Scientist: The surface this nanobody covers is mostly loops, rich in proline and bordered by helices. The target is a RusA family crossover junction endodeoxyribonuclease from Bacilli, possibly just one domain of it.

Target sequence: MKLIINEPPIPQSRPRFDSRNKRAYEKSNIKSYKQRIGYAARKEFKKPIERDIPLEIEMKFYIPIPQYLSKVKKNRLTLDKEVEYVTKKPDLDNLLKAILDGLNGIAYFDDGQVAKLKVEKVYSFNPRTEIEILALEEE

Starting nanobody: EVQLVESGGGLVQTGGSLRLSCTASGSLSNFVYMGWYRQVPGTQYELVAGINYFGVTRYEDSVKGRFTISRDNAKNTLYLQMNSLKPEDTGMYYCAGVDSSNFGYSWGQGTQVTVSS

The predicted pose of the binder on its target:
Amino acid sequence: MKLIINEPPIPQSRPRFDSRNKRAYEKSNIKSYKQRIGYAARKEFKKPIERDIPLEIEMKFYIPIPQYLSKVKKNRLTLDKEVEYVTKKPDLDNLLKAILDGLNGIAYFDDGQVAKLKVEKVYSFNPRTEIEILALEEE
Amino acid sequence: EVQLVESGGGLVQTGGSLRLSCTASGSLSNFVYMGWYRQVPGTQYELVAGINYFGVTRYEDSVKGRFTISRDNAKNTLYLQMNSLKPEDTGMYYCAGVDSSNFGYSWGQGTQVTVSS
């Protein structure tokens, strides 16, 4: 099963605290992003994959290109081919956390079913997230 | 920290045009990516158009050829030119930027676009 989230990948952020109201909150933009992930997944999954089925999830994050890379002409070819790995923010663990949260209860009952992860991040002129969910076969 | 303020929404007839503006309180270089989202009543937010720092653009299929995203770095302003408007373009339009430091979103408060038949 394949999903494409056609917007810049957004990493999970720590909850904020509103000292005037003395409460913790998640910023509305990360919450909304997870809801859009869920919406995309609900188009593909009528029900979560059964609890006893181990899953592999492959994620490729296509990260917006920062300004400083515009000054290195040799990088243009690798940037066009979407093969330039990101060695800076956003952190890969925060990126995958947001996706796993958005899929939870829709593609699977909980992320404990995920037995294998393949994740990578590259720079791209077309920011997006490509997700593939595979049932693992037992032998 | 950087604030985004949208303007230019309103009521327009089918086939008409509007230009939305989004003014940032700081430099547009604070964003690695900017875009316009819309929420049609009863639906989810969708990215309508996006632009990166280098001027490379992307459009949602239903607006391609009708909408144009652009920016003016000297004025710290992002634009969305909307031509050949249709009733299905009615919605609340939000300017958003992906922060270069934490890759979170900064969102404006939105501007209403209403297209009458």
């Amino acid at each position: 099963m394949k999903l494409i989230i056609n917007e810049p990948p957004i990493p999970q952020s720590r909850p904020r605290f509103d000292s005037r109201n003395k409460r913790a909150y998640e910023k509305s933009n990360i919450k909304s992003y997870k809801q859009r992930i869920g919406y995309a997944a609900r188009k593909e999954f009528k029900k979560p994959i059964e609890r006893d089925i181990p899953l592999e999830i492959e994620m490729k994050f296509y990260i917006p290109i920062p300004q400083y890379l515009s000054k290195v002409k040799k990088n243009r070819l690798t940037l066009d081919k979407e093969v330039e790995y990101v060695t800076k923010k956003p952190d890969l663990d925060n990126l995958l956390k947001a996706i796993l949260d958005g899929l939870n209860g829709i593609a699977y009952f909980d992320d404990g079913q995920v037995a294998k992860l393949k994740v990578e991040k590259v720079y791209s002129f077309n920011p997006r997230t490509e997700i593939e969910i595979l049932a693992l076969e037992e032998e | 920290e950087v604030q985004l303020v949208e303007s230019g929404g309103g009521l327009v007839q089918t086939g008409g045009s509007l230009r939305l503006s989004c003014t940032a309180s700081g430099s547009l270089s604070n964003f690695v990516y900017m875009g316009w989202y819309r929420q049609v009543p009863g639906t989810q937010y969708e990215l309508v158009a996006g632009i990166n720092y280098f001027g490379v653009t992307r459009y949602e299929d239903s607006v391609k050829g009708r909408f144009t995203i652009s920016r003016d770095n000297a004025k710290n302003t992002l634009y969305l030119q909307m031509n050949s408007l249709k009733p299905e373009d009615t919605g609340m339009y939000y300017c958003a930027g992906v922060d270069s430091s934490n890759f979170g979103y900064s969102w404006g408060q939105g501007t209403q676009v209403t297209v009458s038949s």

How should I read the results?

Colleague: As predictions, because the structures and every effect on binding come from a computer model's assessment of the interface, not from measurements. Numbering runs sequentially along each chain, without an antibody scheme. Each variant is compared with the baseline, the best design up to that point.

Scientist: Take Y33G, in the binder's CDR1. Tyr33 lies against the target's Pro8, Pro64 and Pro127. What does glycine do there?

Colleague: The variant is predicted to bind far worse, and the model cannot place it reliably on the target. Aromatic rings stack well against prolines, so removing the side chain probably leaves a gap where separate target loops meet.

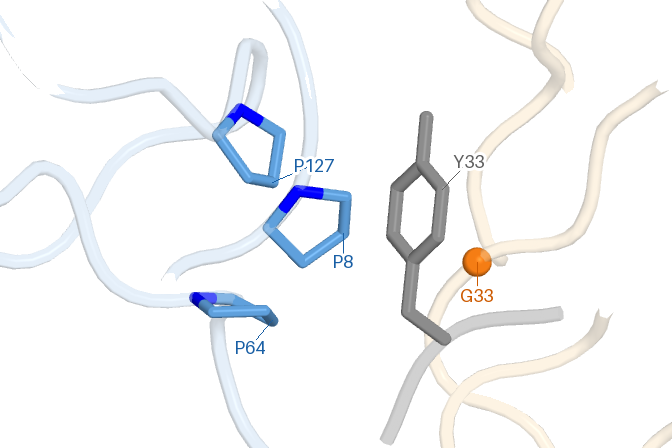
Y33G beside target Pro8, Pro64 and Pro127, with the old side chain in gray, the new one in orange and the target's residues in blue. Each close-up shows one of several predicted models, with close polar atoms joined by dashes; a bond that most other predictions lack is treated as absent in the text.

Scientist: In CDR2, the binder's Tyr53 rests against the target's Gln67 and hydrogen-bonds to it. How does Y53S fare?

Colleague: Predicted affinity decreases sharply, and no trustworthy complex emerges. Serine keeps a hydroxyl but probably lacks the reach and surface to engage Gln67.

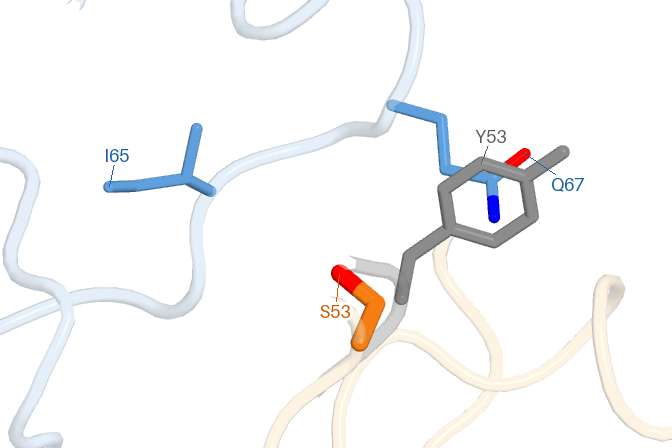
Y53S with target Ile65 and Gln67.

Scientist: What about S101Q, in CDR3? The binder's Ser101 only grazes the target's Lys89.

Colleague: It is predicted to bind better and becomes the baseline. Gln101 still only brushes Lys89, but the binder's Tyr105 gains a hydrogen bond to the backbone of target Pro8. The benefit may be indirect, through a shift in CDR3, as the glutamine's own contacts don't explain it.

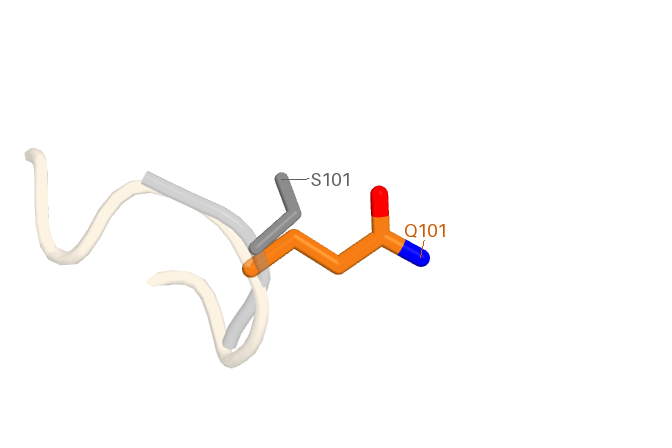
S101Q, with no target residue close enough to be drawn.

Scientist: And Y53S with Gln101 in place? Tyr53 still has its contact and hydrogen bond with target Gln67.

Colleague: It again underperforms badly in silico, with no dependable binding arrangement. The CDR3 substitution apparently cannot make up for losing this tyrosine.

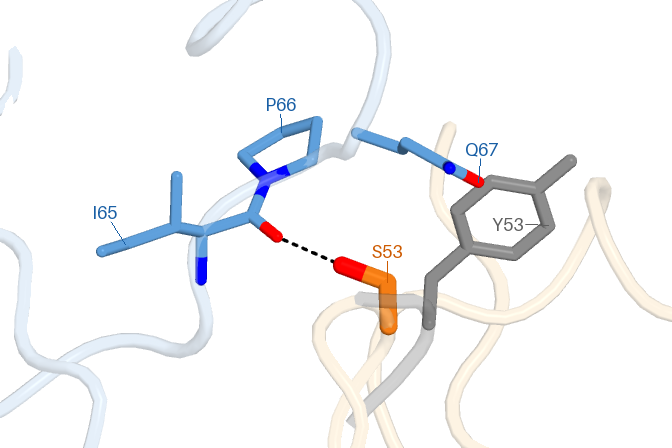
Y53S with target Ile65, Pro66 and Gln67.

Scientist: The binder's Phe103, in CDR3, sits among the target's Pro11, Ile63, Pro64, Lys89 and Pro90. What happens with F103Y?

Colleague: Predicted affinity is essentially unchanged, so the baseline keeps phenylalanine. Tyr103 touches the same residues, and the binder's framework Trp107 picks up a contact with target Asn29. The ring seems to do the work, with the hydroxyl tolerated but adding nothing evident.

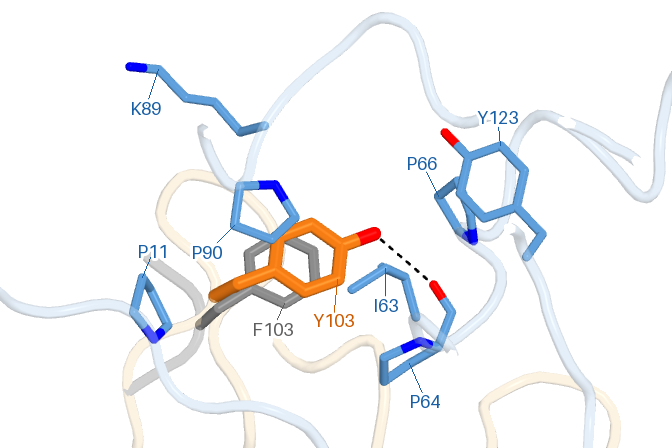
F103Y among target Pro11, Ile63, Pro64, Pro66, Lys89, Pro90 and Tyr123.

Scientist: F103M puts methionine into that same largely nonpolar pocket. What comes of it?

Colleague: It is strongly disfavored by the calculation, which finds no convincing way to dock it. Since phenylalanine and tyrosine both fit, the pocket probably needs a flat, rigid ring that a flexible hydrophobic chain cannot imitate.

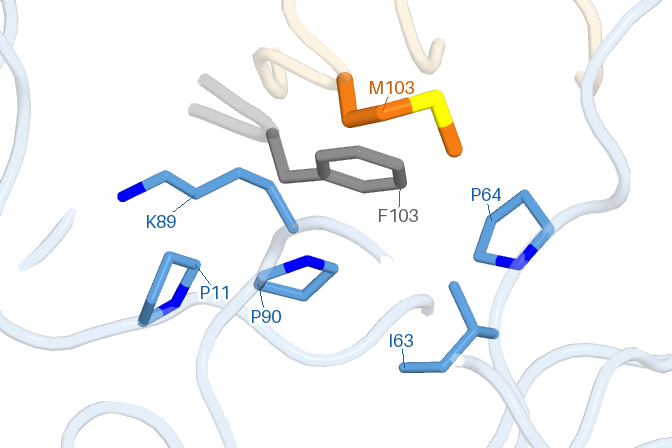
F103M with target Pro11, Ile63, Pro64, Lys89 and Pro90.

Scientist: With Y53Q, an amide replaces the binder tyrosine that contacts target Gln67. What is the prediction?

Colleague: A large decrease in predicted affinity, with the binder's placement left uncertain. Glutamine is longer than serine and can form hydrogen bonds, so polarity and extra reach appear insufficient without the ring.

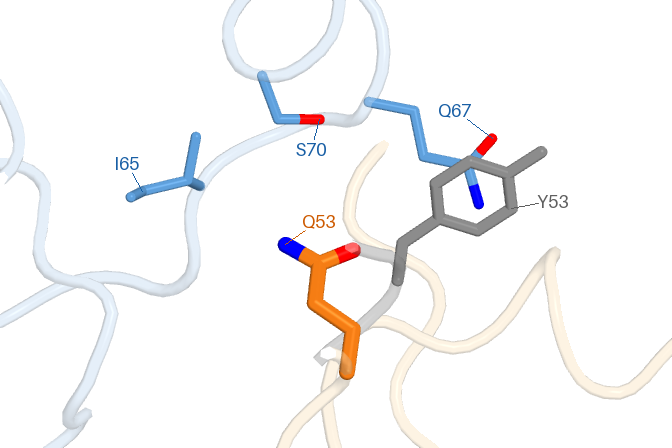
Y53Q with target Ile65, Gln67 and Ser70.

Scientist: How about Y33L, at the CDR1 tyrosine that meets target Pro8, Pro64 and Pro127?

Colleague: This variant is predicted to bind much worse and yields no reliable complex. Leucine offers nonpolar bulk that glycine lacks, but its shorter, branched shape probably cannot span those prolines as tyrosine does.

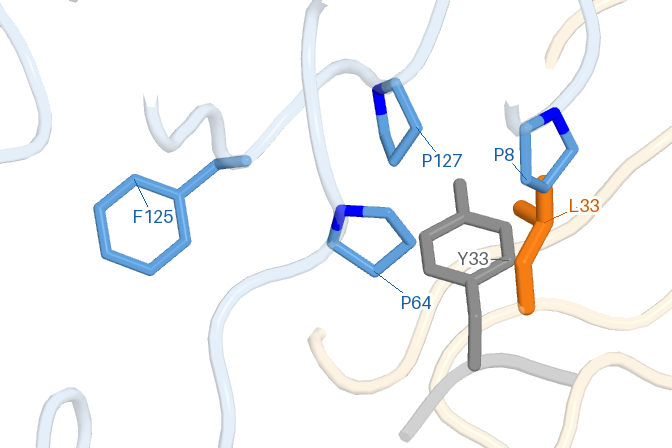
Y33L with target Pro8, Pro64, Phe125 and Pro127.

Scientist: Y53F removes just the hydroxyl from the binder's Tyr53, which both leans on target Gln67 and hydrogen-bonds to it. What follows?

Colleague: It underperforms in silico, though less severely than serine or glutamine. Phe53 still lies against Gln67 but loses the hydrogen bond, and a new one between the binder's Arg58 and target Asn6 doesn't compensate. The series suggests that the ring matters most and the hydroxyl adds to it. Tyrosine stays.

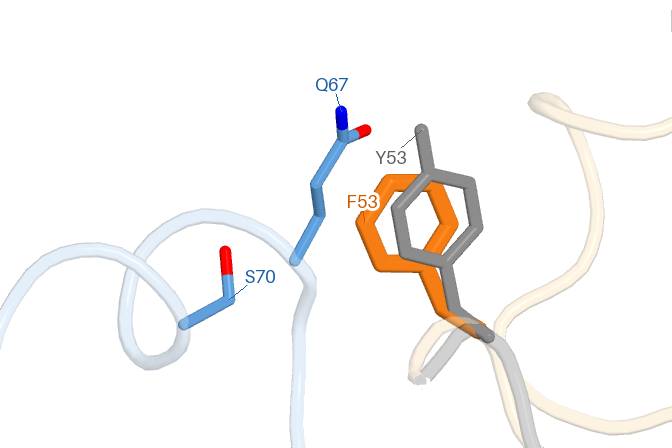
Y53F with target Gln67 and Ser70.

Scientist: In CDR3, the binder's Tyr105 hydrogen-bonds to target Glu7 and the backbone of Pro8, and touches Pro8 and Ile10. Its own backbone bonds to target Asn29. How does Y105Q do?

Colleague: Predicted affinity increases, and Gln105 joins Gln101 in the baseline. It keeps the Ile10 contact and the backbone bond to Asn29 but gives up the interactions with Glu7 and Pro8. The contacts don't account for the gain, though they suggest those tyrosine hydrogen bonds are dispensable.

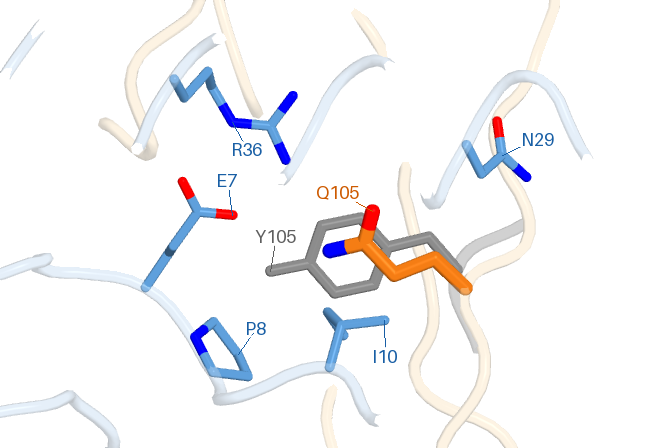
Y105Q with target Glu7, Pro8, Ile10, Asn29 and Arg36.

Scientist: The binder's Phe54, in CDR2, touches the target's Ile65, Gln67, Ser70 and Phe125. What does F54T do?

Colleague: The calculation disfavors it heavily and cannot settle on a credible complex. Threonine is likely too small and polar to cover that patch, although this substitution alone can't separate the need for size from the need for a ring.

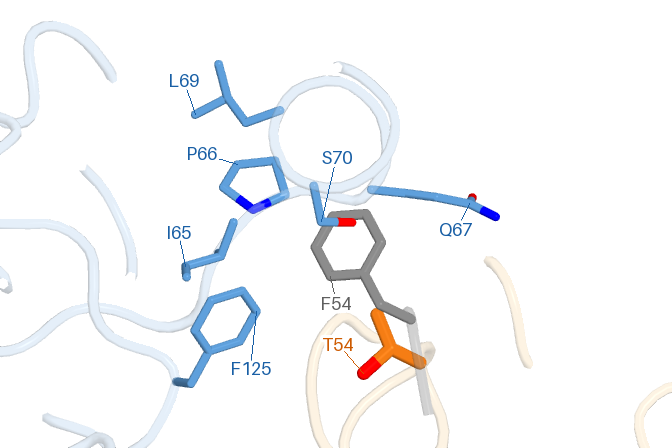
F54T with target Ile65, Pro66, Gln67, Leu69, Ser70 and Phe125.

Scientist: Nearby in CDR2, the binder's Asn52 makes only glancing contact with target Phe125. What about N52L?

Colleague: It is predicted to bind about as well as the baseline, so it isn't carried forward. Leu52 does settle against target Pro64 and Phe125. Those nonpolar neighbors suit leucine, but added contact need not bring a predicted gain.

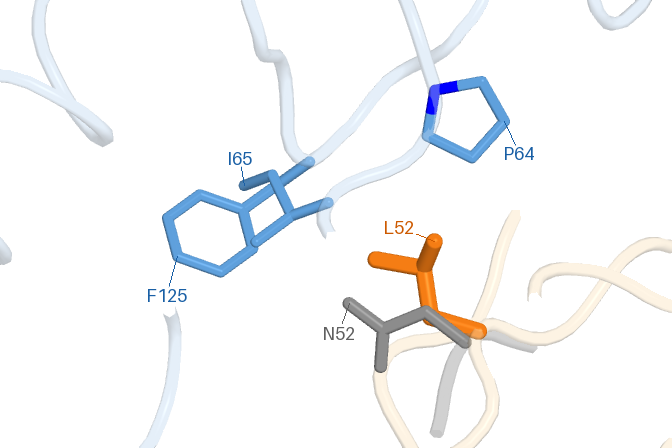
N52L with target Pro64, Ile65 and Phe125.

Scientist: The binder's Gln105 touches target Ile10 and bonds through its backbone to Asn29. How does Q105K compare?

Colleague: It underperforms by a wide margin in silico, and its position on the target is unresolved. Tyrosine and glutamine are both neutral, so a positive charge beside the target's Ile10 and Arg36 may be the problem. That is tentative, because the acidic Glu7 is also close.

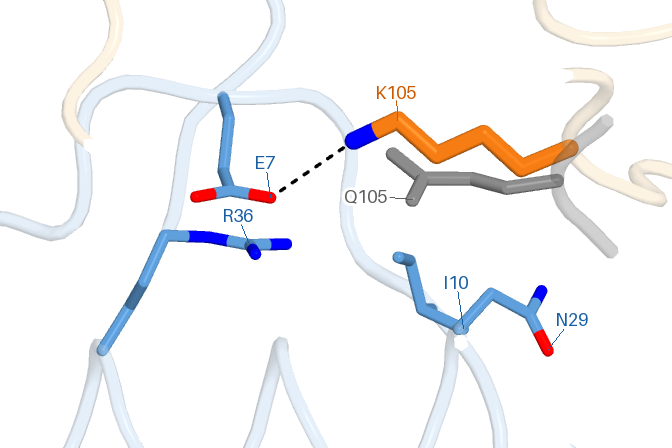
Q105K with target Glu7, Ile10, Asn29 and Arg36.

Scientist: In CDR2, the binder's Arg58 hydrogen-bonds to target Asn126 and the backbone of Pro127. What is the result of R58N?

Colleague: It is favored by the calculation and enters the baseline. Asn58 loses the bond to Pro127, but keeps one to Asn126 and now sits snugly against that residue. A short, neutral amide may fit this loop more easily than a long, flexible, charged side chain.

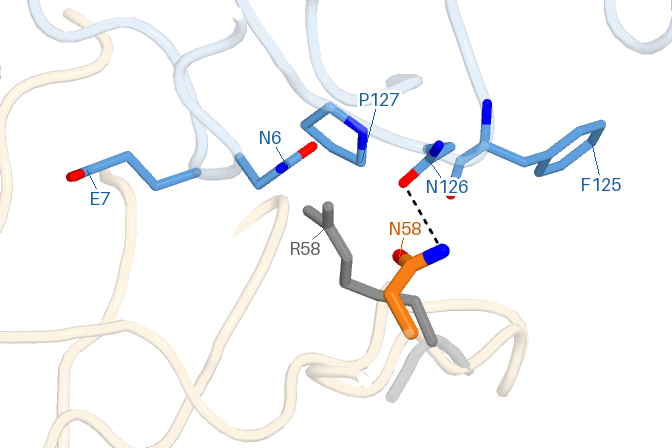
R58N with target Asn6, Glu7, Phe125, Asn126 and Pro127.

Scientist: In CDR1, the binder's Val32 nestles against target Pro64 and Pro66. What happens with V32Y?

Colleague: Predicted affinity decreases steeply, and the model offers no firm binding geometry. Although rings suit prolines elsewhere on this surface, this spot probably has room only for something compact. Valine stays.

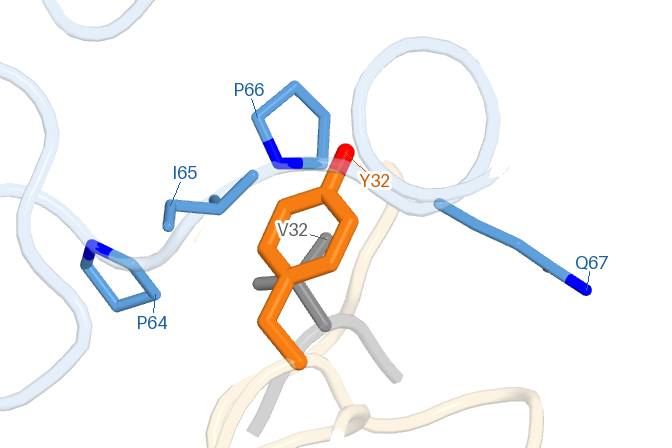
V32Y with target Pro64, Ile65, Pro66 and Gln67.

Scientist: Which design comes out best overall?

Colleague: The one carrying R58N/S101Q/Y105Q. It is predicted to bind far better than the starting nanobody, and its interface is modelled with confidence.

Final sequence: EVQLVESGGGLVQTGGSLRLSCTASGSLSNFVYMGWYRQVPGTQYELVAGINYFGVTNYEDSVKGRFTISRDNAKNTLYLQMNSLKPEDTGMYYCAGVDSQNFGQSWGQGTQVTVSS

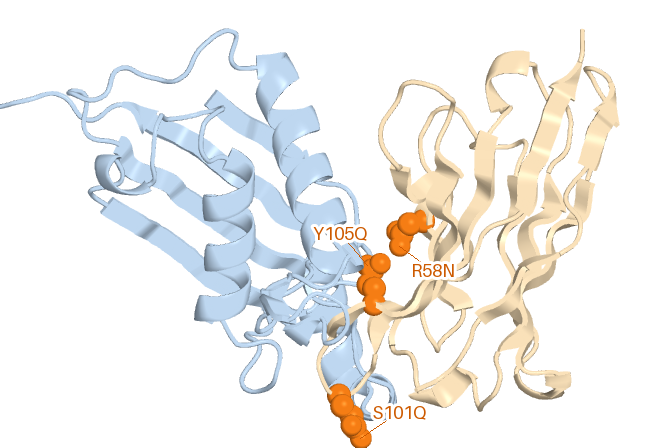
The whole final complex, with the target in pale blue, the binder in pale orange and the side chains that differ from the start as orange spheres.

Scientist: So what does this target want from a binder?

Colleague: The predictions favor a core of aromatic side chains. The binder's Tyr33 covers target Pro8, Pro64 and Pro127, its Tyr53 offers both ring and hydroxyl to Gln67, and its Phe54 covers Ile65, Pro66, Gln67 and Ser70. Phenylalanine or tyrosine at binder position 103 fills the pocket around target Pro11, Ile63 and Pro90. Beside these, position 32 appears to need something compact like valine, while position 52 accepts asparagine or leucine.

Around that core, the predictions favor neutral amides: Asn58 against target Asn126, Gln105 by target Ile10 and Asn29, and Gln101, whose role is unclear. The binder's Tyr37 and Leu47 also meet target Glu7, and its Gln44, Val56 and Val98 meet Tyr39, Phe125 and Pro8 respectively, but no variant tests them. The calculation argues against nonaromatic replacements at binder positions 33, 53, 54 and 103, against losing the hydroxyl at 53, and against a bulky ring at 32 or lysine at 105.